# Substitutions in a nanobody designed against a PqqD family protein

The starting design was a 125-residue nanobody (VHH) that had no reliably modelled position on its target, a PqqD family protein. All structures and effects described here came from computation and interface scoring, not from experiment.

Target sequence: MFMGYDIISKKPLKSPNLKIIDHIGTFYGTVNGEKLWEVDKVAWEILKMCDGEKTVDQIIWGVSKKFQIDMEEIKPIVLAVVDELKRIDFVDLLD

Starting nanobody: QVQLQESGGGTVQPGGSLKLSCSAAPESFSRFFAMGWFRQAPGQEREFVAGIYWSGGYTYYADSVKGRFTISRDNAMNAVYLQMNSVKAEDTAVYYCAADERVGYEYDLRDADYWGQGTQVTVSS

This is the structural model for those sequences.
């Protein structure tokens, strides 16, 4: 199969086990308490949109509006962040 | 220079309780942002049990021990504890204390810089 994974139409949903911790202005996320990742402002805004109803395409639009960055410029960033959030189990990608 | 020392291990009956302690004397625990307990049974990988972050405001537990074990930190006593209640045969393992001074962009307590020598907990009838 030559066709790559296309997440643009997927609907990310935050894991019910995800906790976000604010420690002196730095946000950290964890699903198991053993591994923690720093959550920057872009990732945090994306996570707030991961409700299982918005597609990645709609999230790109929302982030573009929030940070006032053209969609073409922000799109690869949002895709990379969503892919990373999936890899670390912070979100599931729903159909 | 930092040496963690576990204590309180031993034999306990199923359903019983045991309290483990970890000391970092002479160092103050205030320098550690992350502390926790891992355990290793014979023939198995070391597994996460519980973690406590910063001054004790955030605690986490492996699913296998939730509701039965409690991690706590006492900066005045310079110790971290694992209260083990309702113990099961599956809890038999060597228990290790771990501590780390920093939480970076990506952090895994399994990679902590400081580890104790371990204390044996045996659950037997």
């Amino acid at each position: 199969m030559f066709m790559g994974y296309d997440i643009i139409s997927k609907k990310p949903l935050k894991s019910p086990n995800l906790k976000i911790i604010d420690h002196i202005g730095t946000f950290y996320g964890t699903v198991n308490g053993e591994k923690l990742w720093e959550v920057d402002k872009v990732a945090w805004e994306i996570l707030k949109m991961c409700d299982g109803e918005k597609t990645v395409d709609q999230i790109i639009w929302g982030v573009s509006k929030k940070f006032q960055i053209d969609m073409e410029e922000i799109k690869p960033i949002v895709l990379a962040v969503v892919d990373e959030l999936k890899r670390i189990d912070f979100v599931d990608l729903l159909d | 220079q930092v040496q963690l020392q576990e204590s309180g291990g031993g034999t306990v009956q199923p359903g019983g309780s045991l309290k483990l302690s970890c000391s970092a004397a002479p160092e103050s625990f205030s320098r550690f942002f992350a502390m926790g307990w891992f355990r290793q049974a014979p023939g198995q990988e070391r597994e996460f049990v519980a973690g406590i972050y910063w001054s004790g405001g955030y605690t986490y537990y492996a699913d296998s021990v939730k509701g039965r074990f409690t991690i706590s930190r006492d900066n005045a006593m310079n110790a971290v504890y694992l209260q083990m209640n309702s113990v099961k045969a599956e809890d038999t393992a060597v228990y290790y204390c771990a501590a780390d001074e920093r939480v970076g962009y990506e952090y895994d307590l399994r990679d902590a810089d400081y580890w104790g020598q371990g204390t044996q907990v045996t659950v037997s009838s």

Residues were numbered sequentially along each chain, not by an antibody scheme. Each mutant was made from, and compared with, the best nanobody so far, called the reference.

(1) Tyr53Asn + Arg110Lys replaced an aromatic residue in CDR2 with a small amide and shortened a basic residue in CDR3. Neither original residue had assignable contacts. The mutant was inferior by the score. Its placement also stayed uncertain, leaving the loss unexplained.

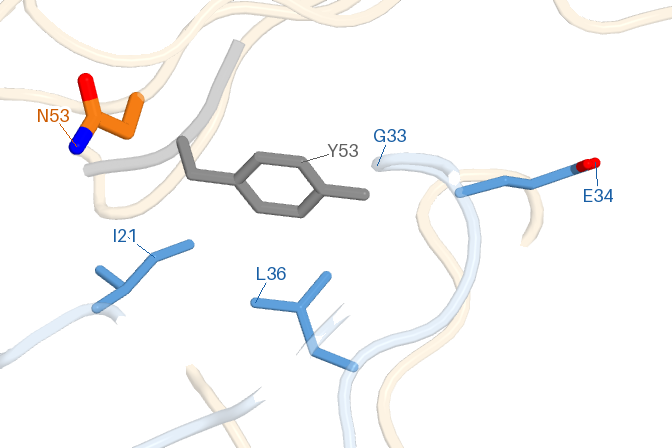
Tyr53Asn near target Ile21, Gly33, Glu34 and Leu36, with the old side chain in gray, the new one in orange and target residues in blue. The close-ups each come from a single predicted structure, whose polar contacts are dashed; the text follows the consensus of the predictions, so the two can differ.

(2) Asp108Tyr exchanged a CDR3 carboxylate, with no known partner, for a large neutral ring. Predicted binding was weaker, and no dependable pose emerged to show why.

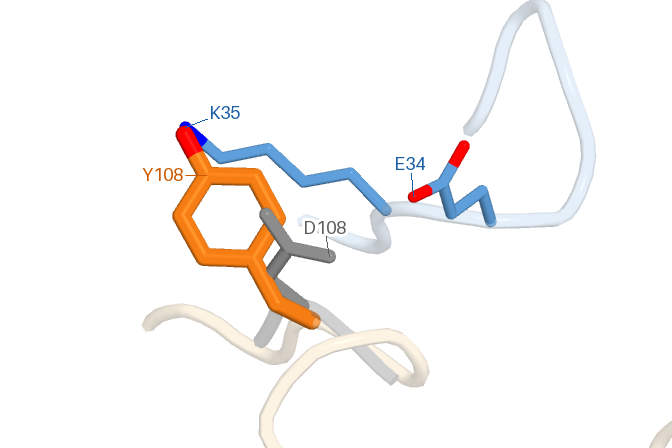
Asp108Tyr beside target Glu34 and Lys35.

(3) Arg110Tyr put an aromatic ring in place of a positive charge in CDR3, whose contacts were likewise undefined. The modelled interaction got weaker. The nanobody still had no settled position, so no particular contact could be blamed.

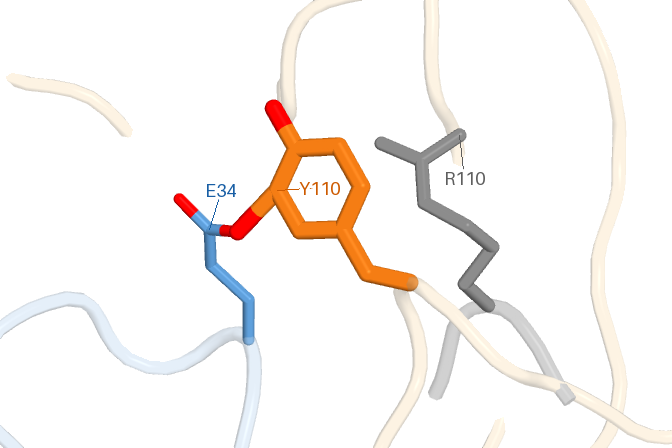
Arg110Tyr with target Glu34.

(4) Tyr107Gln + Leu109Met introduced flexible side chains at two CDR3 positions with no established contacts. This mutant was inferior by the score. The model remained too uncertain to suggest a cause.

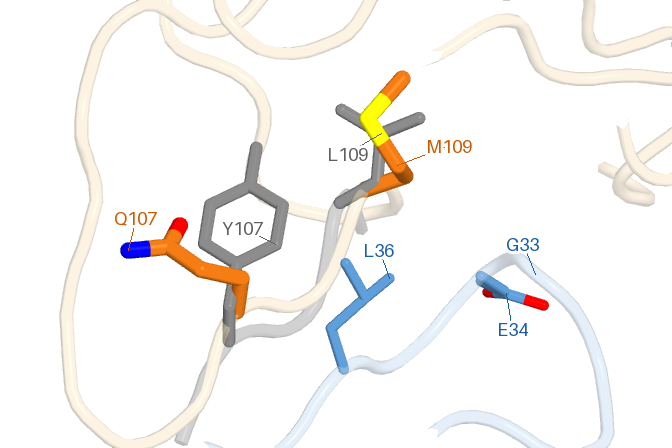
Tyr107Gln + Leu109Met near target Gly33, Glu34 and Leu36.

(5) Val103Leu lengthened a hydrophobic CDR3 side chain that had no identified partner. Predicted binding was essentially unchanged and the pose unresolved, so the starting design remained the reference.

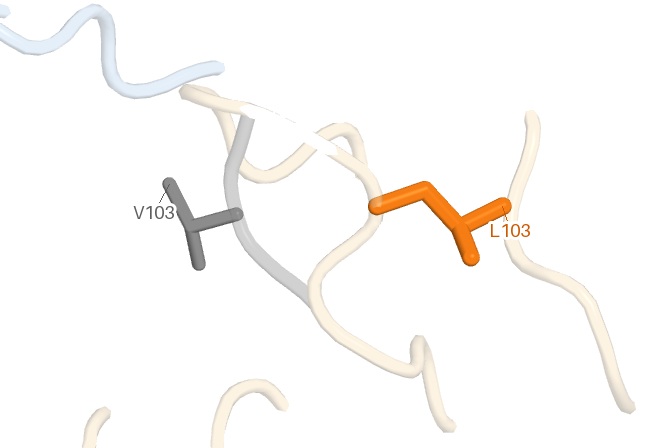
Val103Leu in superimposed models, with no target residue near enough to draw.

(6) Tyr58Phe removed the hydroxyl from a CDR2 ring whose surroundings were undefined. The modelled interaction got stronger, and this mutant became the reference. The nanobody now had a credible pose, with Phe58 against target Lys19, Ile21, Thr30 and Leu36. That patch offered mostly nonpolar surface, including the hydrocarbon stem of the lysine, where a hydroxyl may have been costly to bury.

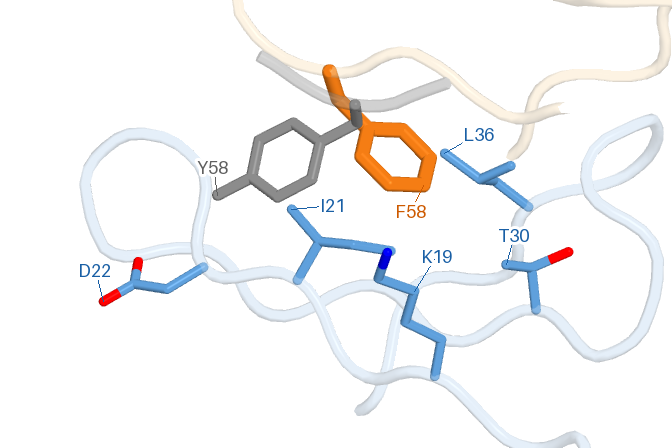
Tyr58Phe among target Lys19, Ile21, Asp22, Thr30 and Leu36.

(7) Trp54Arg + Phe58Tyr + Glu106Arg + Asp108Ser altered CDR2 and CDR3 together. Trp54 had rested on target Ile21, His23, Tyr28 and Leu36, and Phe58 on the patch just described. Glu106 had lain against target Trp37, and Asp108 had formed a salt bridge with target Lys35. Predicted binding was weaker, and the pose became uncertain again. Restoring the hydroxyl at position 58 plausibly contributed, although the other substitutions could not be discounted.

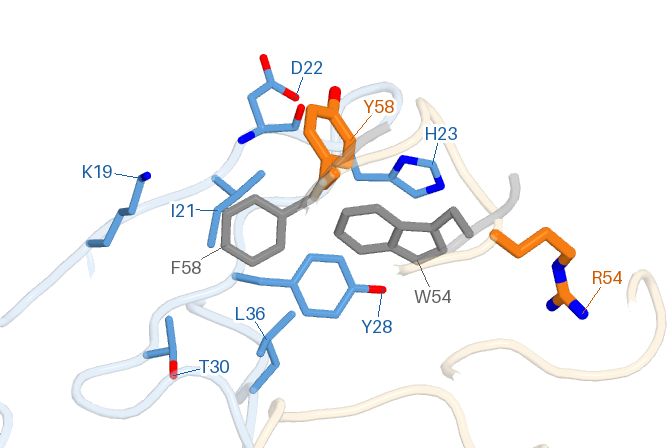
Phe58Tyr and Trp54Arg in superimposed models, near target Lys19, Ile21, His23, Tyr28, Thr30 and Leu36.

(8) Tyr53Asn + Tyr60Leu + Gly104Asn + Asp108Thr included the removal of two CDR2 rings. Tyr53 had covered target Leu36 and hydrogen-bonded to the backbone of target Gly33, while Tyr60 had spanned target Lys19, Thr30, Asn32 and Gly33. In CDR3, Gly104 had grazed target Tyr28, and Asp108 had paired with target Lys35. The mutant was far inferior by the score and could not be placed reliably. The shorter side chains probably could not cover the target loop as the tyrosines had, but no single cause was isolated.

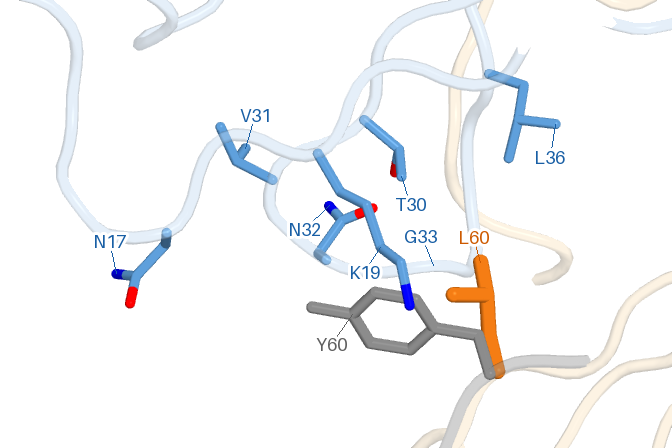
Tyr60Leu in superimposed models, near target Asn17, Lys19, Thr30, Val31, Asn32 and Gly33.

(9) Leu109His changed a CDR3 residue that had packed against target Glu34 and shared a backbone-to-backbone hydrogen bond with it. The modelled interaction got much weaker, and the defined pose was lost. Since histidine could in principle make the same backbone bond, the side chain seemed to matter. A hydrophobic group may have sheltered that bond or supported the loop better than a polar imidazole.

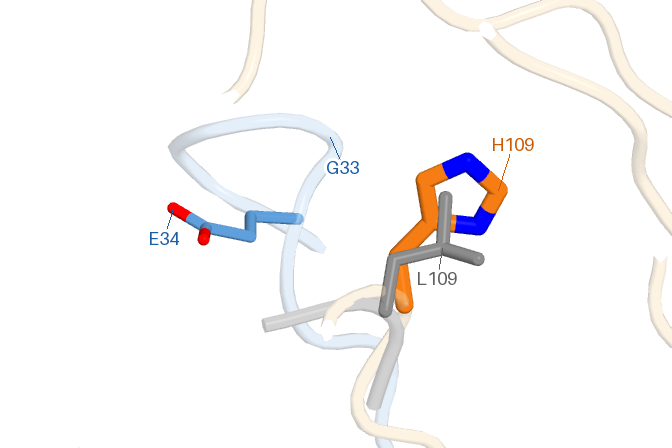
Leu109His beside target Gly33 and Glu34.

(10) Trp54Ser + Tyr105Ser + Tyr107Ser + Leu109Phe trimmed three aromatic residues and added another. On the target, Trp54 had contacted Ile21, His23, Tyr28 and Leu36; Tyr105, Glu38; Tyr107, Tyr28 and Leu36; and Leu109, Glu34. Predicted binding was stronger, and all four substitutions entered the reference. Ser54 hydrogen-bonded to target His23 and the backbone of target Asp22. Ser105, Ser107 and Phe109 preserved backbone bonds to target Glu38, Leu36 and Glu34, respectively. Nanobody Phe33, in CDR1, gained contact with target His23, Tyr28 and Leu36, whereas Phe58 left Leu36 and Asp108 lost its salt bridge. Removing bulky rings may have let Phe33 settle in, though credit could not be divided among the substitutions.

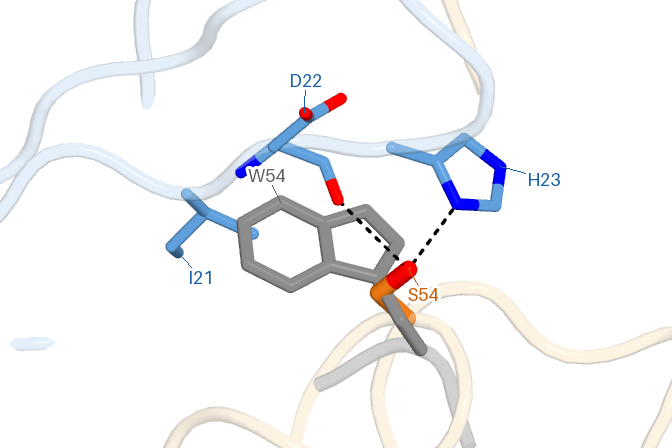
Trp54Ser in superimposed models, with target Ile21, Asp22 and His23.

(11) Phe58Val shrank a CDR2 side chain that by then lay against target Ile21 and Asp22. The mutant was superior by the score and was carried forward. Val58 sat against target Lys19 and Ile21. A compact nonpolar group probably fitted this strand surface better than a ring next to an aspartate, consistent with the earlier benefit of removing the hydroxyl.

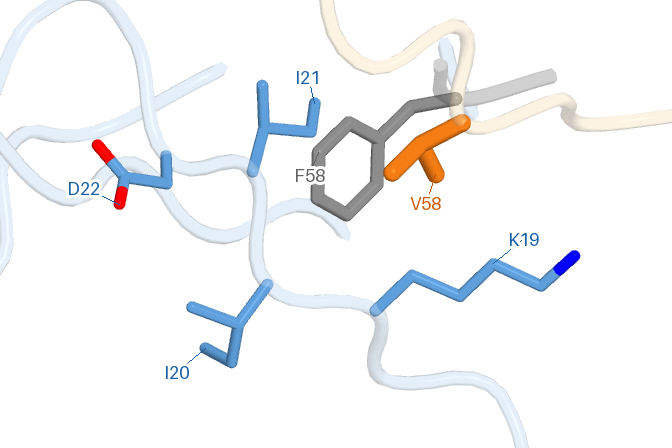
Phe58Val along target Lys19, Ile20, Ile21 and Asp22.

(12) Phe33Leu + Ser54Gly + Glu106Lys + Ser107Leu involved every CDR. Phe33 had covered target His23, Tyr28 and Leu36, and Ser54 had bonded to target Asp22 and His23. Glu106 had touched target Trp37, and Ser107 had made a backbone bond with target Leu36. Predicted binding was far weaker, with no trustworthy pose. Lost aromatic packing, the missing hydroxyl at 54 and crowding at 107 were all possible causes.

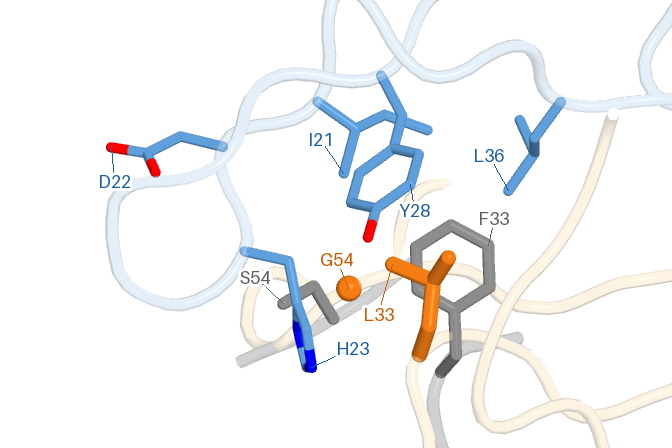
Phe33Leu + Ser54Gly near target Ile21, Asp22, His23, Tyr28 and Leu36.

(13) Tyr53Leu + Gly104Asp + Ser107Asp + Asp108Thr removed a CDR2 ring and redistributed charge in CDR3. Tyr53 had contacted target Ile21, Gly33 and Leu36, hydrogen-bonding to the Gly33 backbone. Gly104 had brushed target Tyr28 and Glu38, Ser107 had bonded to target Leu36, and Asp108 had leaned on target Lys35. The modelled interaction got much weaker, and the placement became unreliable. Leucine lacked the tyrosine's hydroxyl, and the new carboxylates may have been unwelcome near acidic Glu38 and nonpolar Leu36.

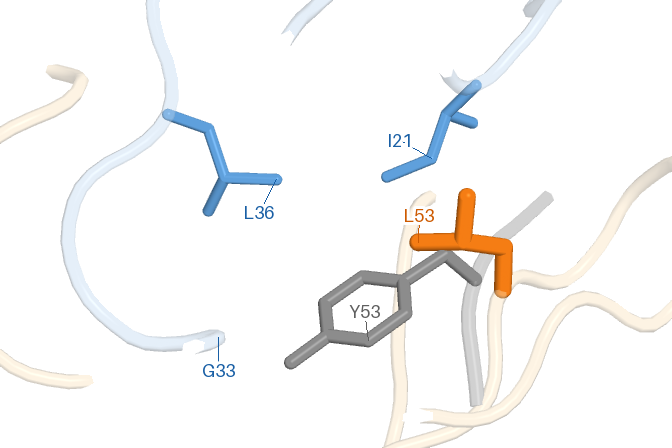
Tyr53Leu in superimposed models, with target Ile21, Gly33 and Leu36.

(14) Ser107Thr + Phe109Trp enlarged two CDR3 residues whose backbones had bonded to target Leu36 and Glu34, respectively. The mutant was far inferior by the score and had no well-defined pose. Either the threonine's branch or the larger indole may have disturbed the close approach of the two backbones.

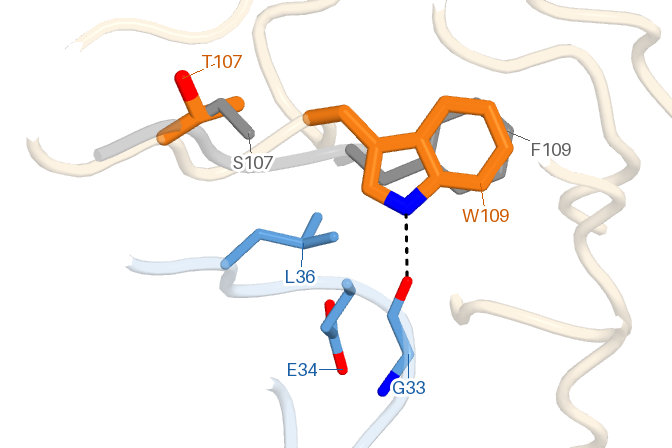
Ser107Thr + Phe109Trp near target Gly33, Glu34 and Leu36.

(15) Asp108Asn neutralized a CDR3 residue that still touched target Lys35, though without a salt bridge. Predicted binding was about the same, and the reference was retained. Asn108 only skimmed target Glu34 and Lys35, and nanobody Arg110 stopped packing on Glu34. The charge at 108 apparently contributed little in this pose.

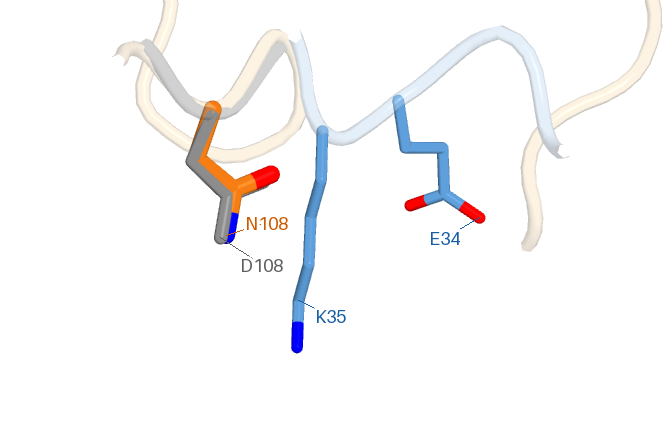
Asp108Asn with target Glu34 and Lys35.

(16) Asp100Leu + Asp108Asn removed two CDR3 carboxylates. Asp100 had made no persistent target contact, and Asp108 had rested on target Lys35. The modelled interaction got stronger, and both substitutions joined the reference. Leu100 lightly touched target Leu36, and nanobody Phe33 extended its packing to target Ile21; Asn108 and Arg110 behaved as in the preceding mutant. Because Asp108Asn alone had been neutral, the gain pointed to Asp100Leu, at least in this combination. Replacing a charge beside the hydrophobic patch probably mattered more than the leucine's faint contact.

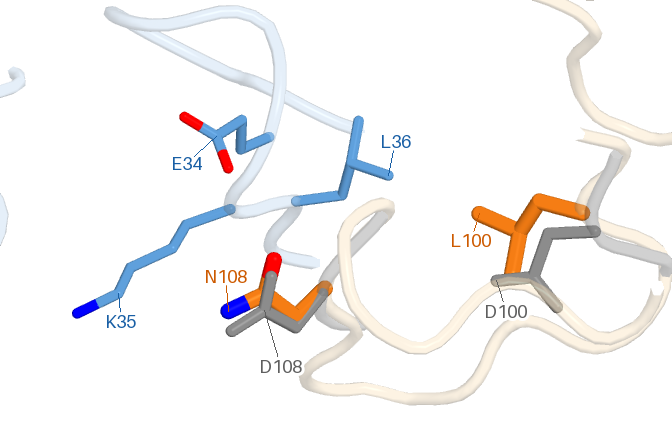
Asp100Leu + Asp108Asn near target Glu34, Lys35 and Leu36.

(17) Ser105Asn + Glu106Phe added bulk at adjacent CDR3 positions. Ser105 had shared a backbone bond with target Glu38, and Glu106 had packed against target Trp37. Predicted binding was much weaker, and the nanobody could no longer be positioned with confidence. The backbone pairing may have been disrupted, but size alone was an unlikely explanation at 105, where tyrosine had made the same bond.

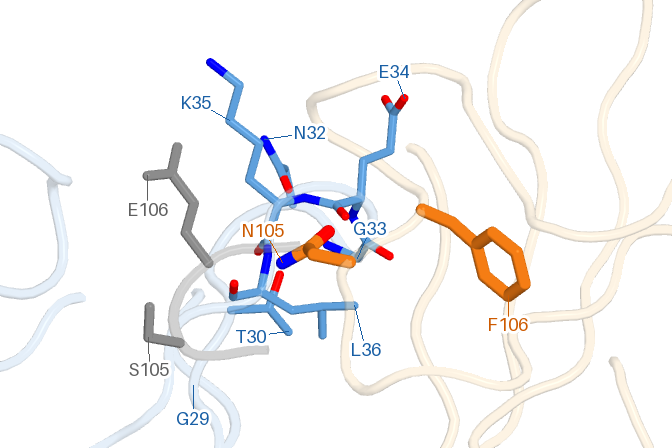
Ser105Asn + Glu106Phe in superimposed models, with target residues including Gly33, Glu34, Lys35 and Leu36.

(18) Glu106Arg reversed the charge of the CDR3 residue lying on target Trp37. The mutant was comparable by the score and was not adopted. Arg106 kept the tryptophan contact but came near the like charge of target Arg87. Either long side chain could apparently pack on the indole, and any advantage of arginine may have been offset by repulsion.

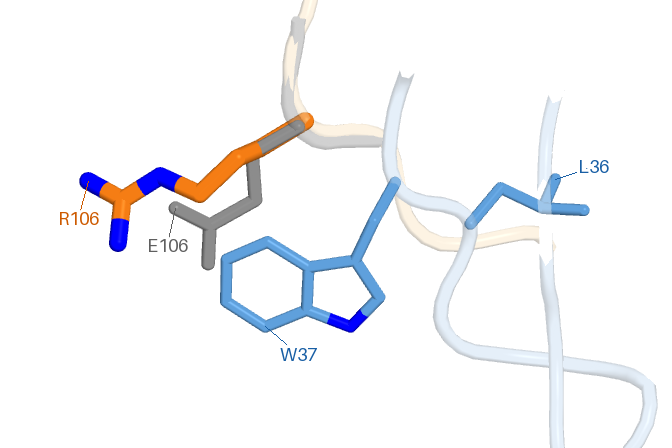
Glu106Arg with target Leu36 and Trp37.

The best design overall was mutant 16, which carried Trp54Ser + Tyr58Val + Asp100Leu + Tyr105Ser + Tyr107Ser + Asp108Asn + Leu109Phe. It was far superior to the starting design by the score and had a confidently modelled interface.

Final nanobody: QVQLQESGGGTVQPGGSLKLSCSAAPESFSRFFAMGWFRQAPGQEREFVAGIYSSGGVTYYADSVKGRFTISRDNAMNAVYLQMNSVKAEDTAVYYCAALERVGSESNFRDADYWGQGTQVTVSS

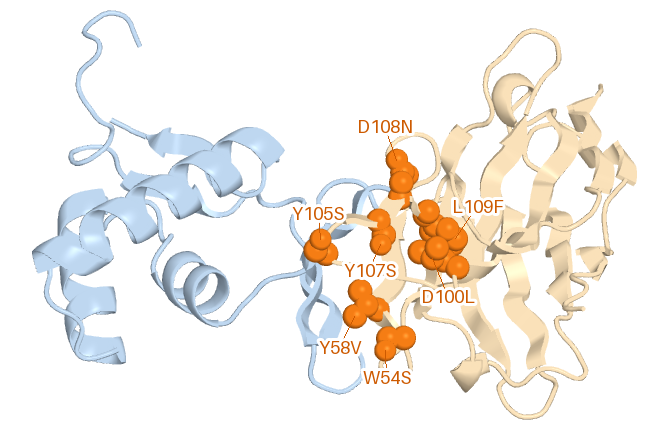
The whole final complex, with the target in pale blue, the nanobody in pale orange and side chains differing from the start as orange spheres.

The predictions favored a binder that ran CDR3 alongside the target's Glu34–Glu38 segment, with backbone bonds from positions 105, 107 and 109. Serines at 105 and 107 and phenylalanine at 109 suited this arrangement, while glutamate or arginine at 106 could lie on target Trp37. In the final model, Arg110 formed a salt bridge with target Glu34, and framework Phe48 packed against target Gly33 and Glu34.

They also favored hydrophobic cover for target Ile21, Tyr28 and Leu36, supplied by nanobody Phe33, Tyr53 and Val103, with leucine preferred over aspartate at nearby position 100. Position 58 did best with a small nonpolar residue. Polar anchors bordered this patch: Ser54 bonded to target Asp22 and His23, the Thr59 backbone to target Lys19, Tyr53 to the target Gly33 backbone, and Tyr60 to the backbones of target Asn17 and Val31.

The predictions most directly disfavored tyrosine at 58, 108 or 110 and histidine at 109, each tested alone. Replacing the rings at 33, 53 or 60, or enlarging Ser107 or Phe109, also appeared risky, although that evidence came only from combined substitutions.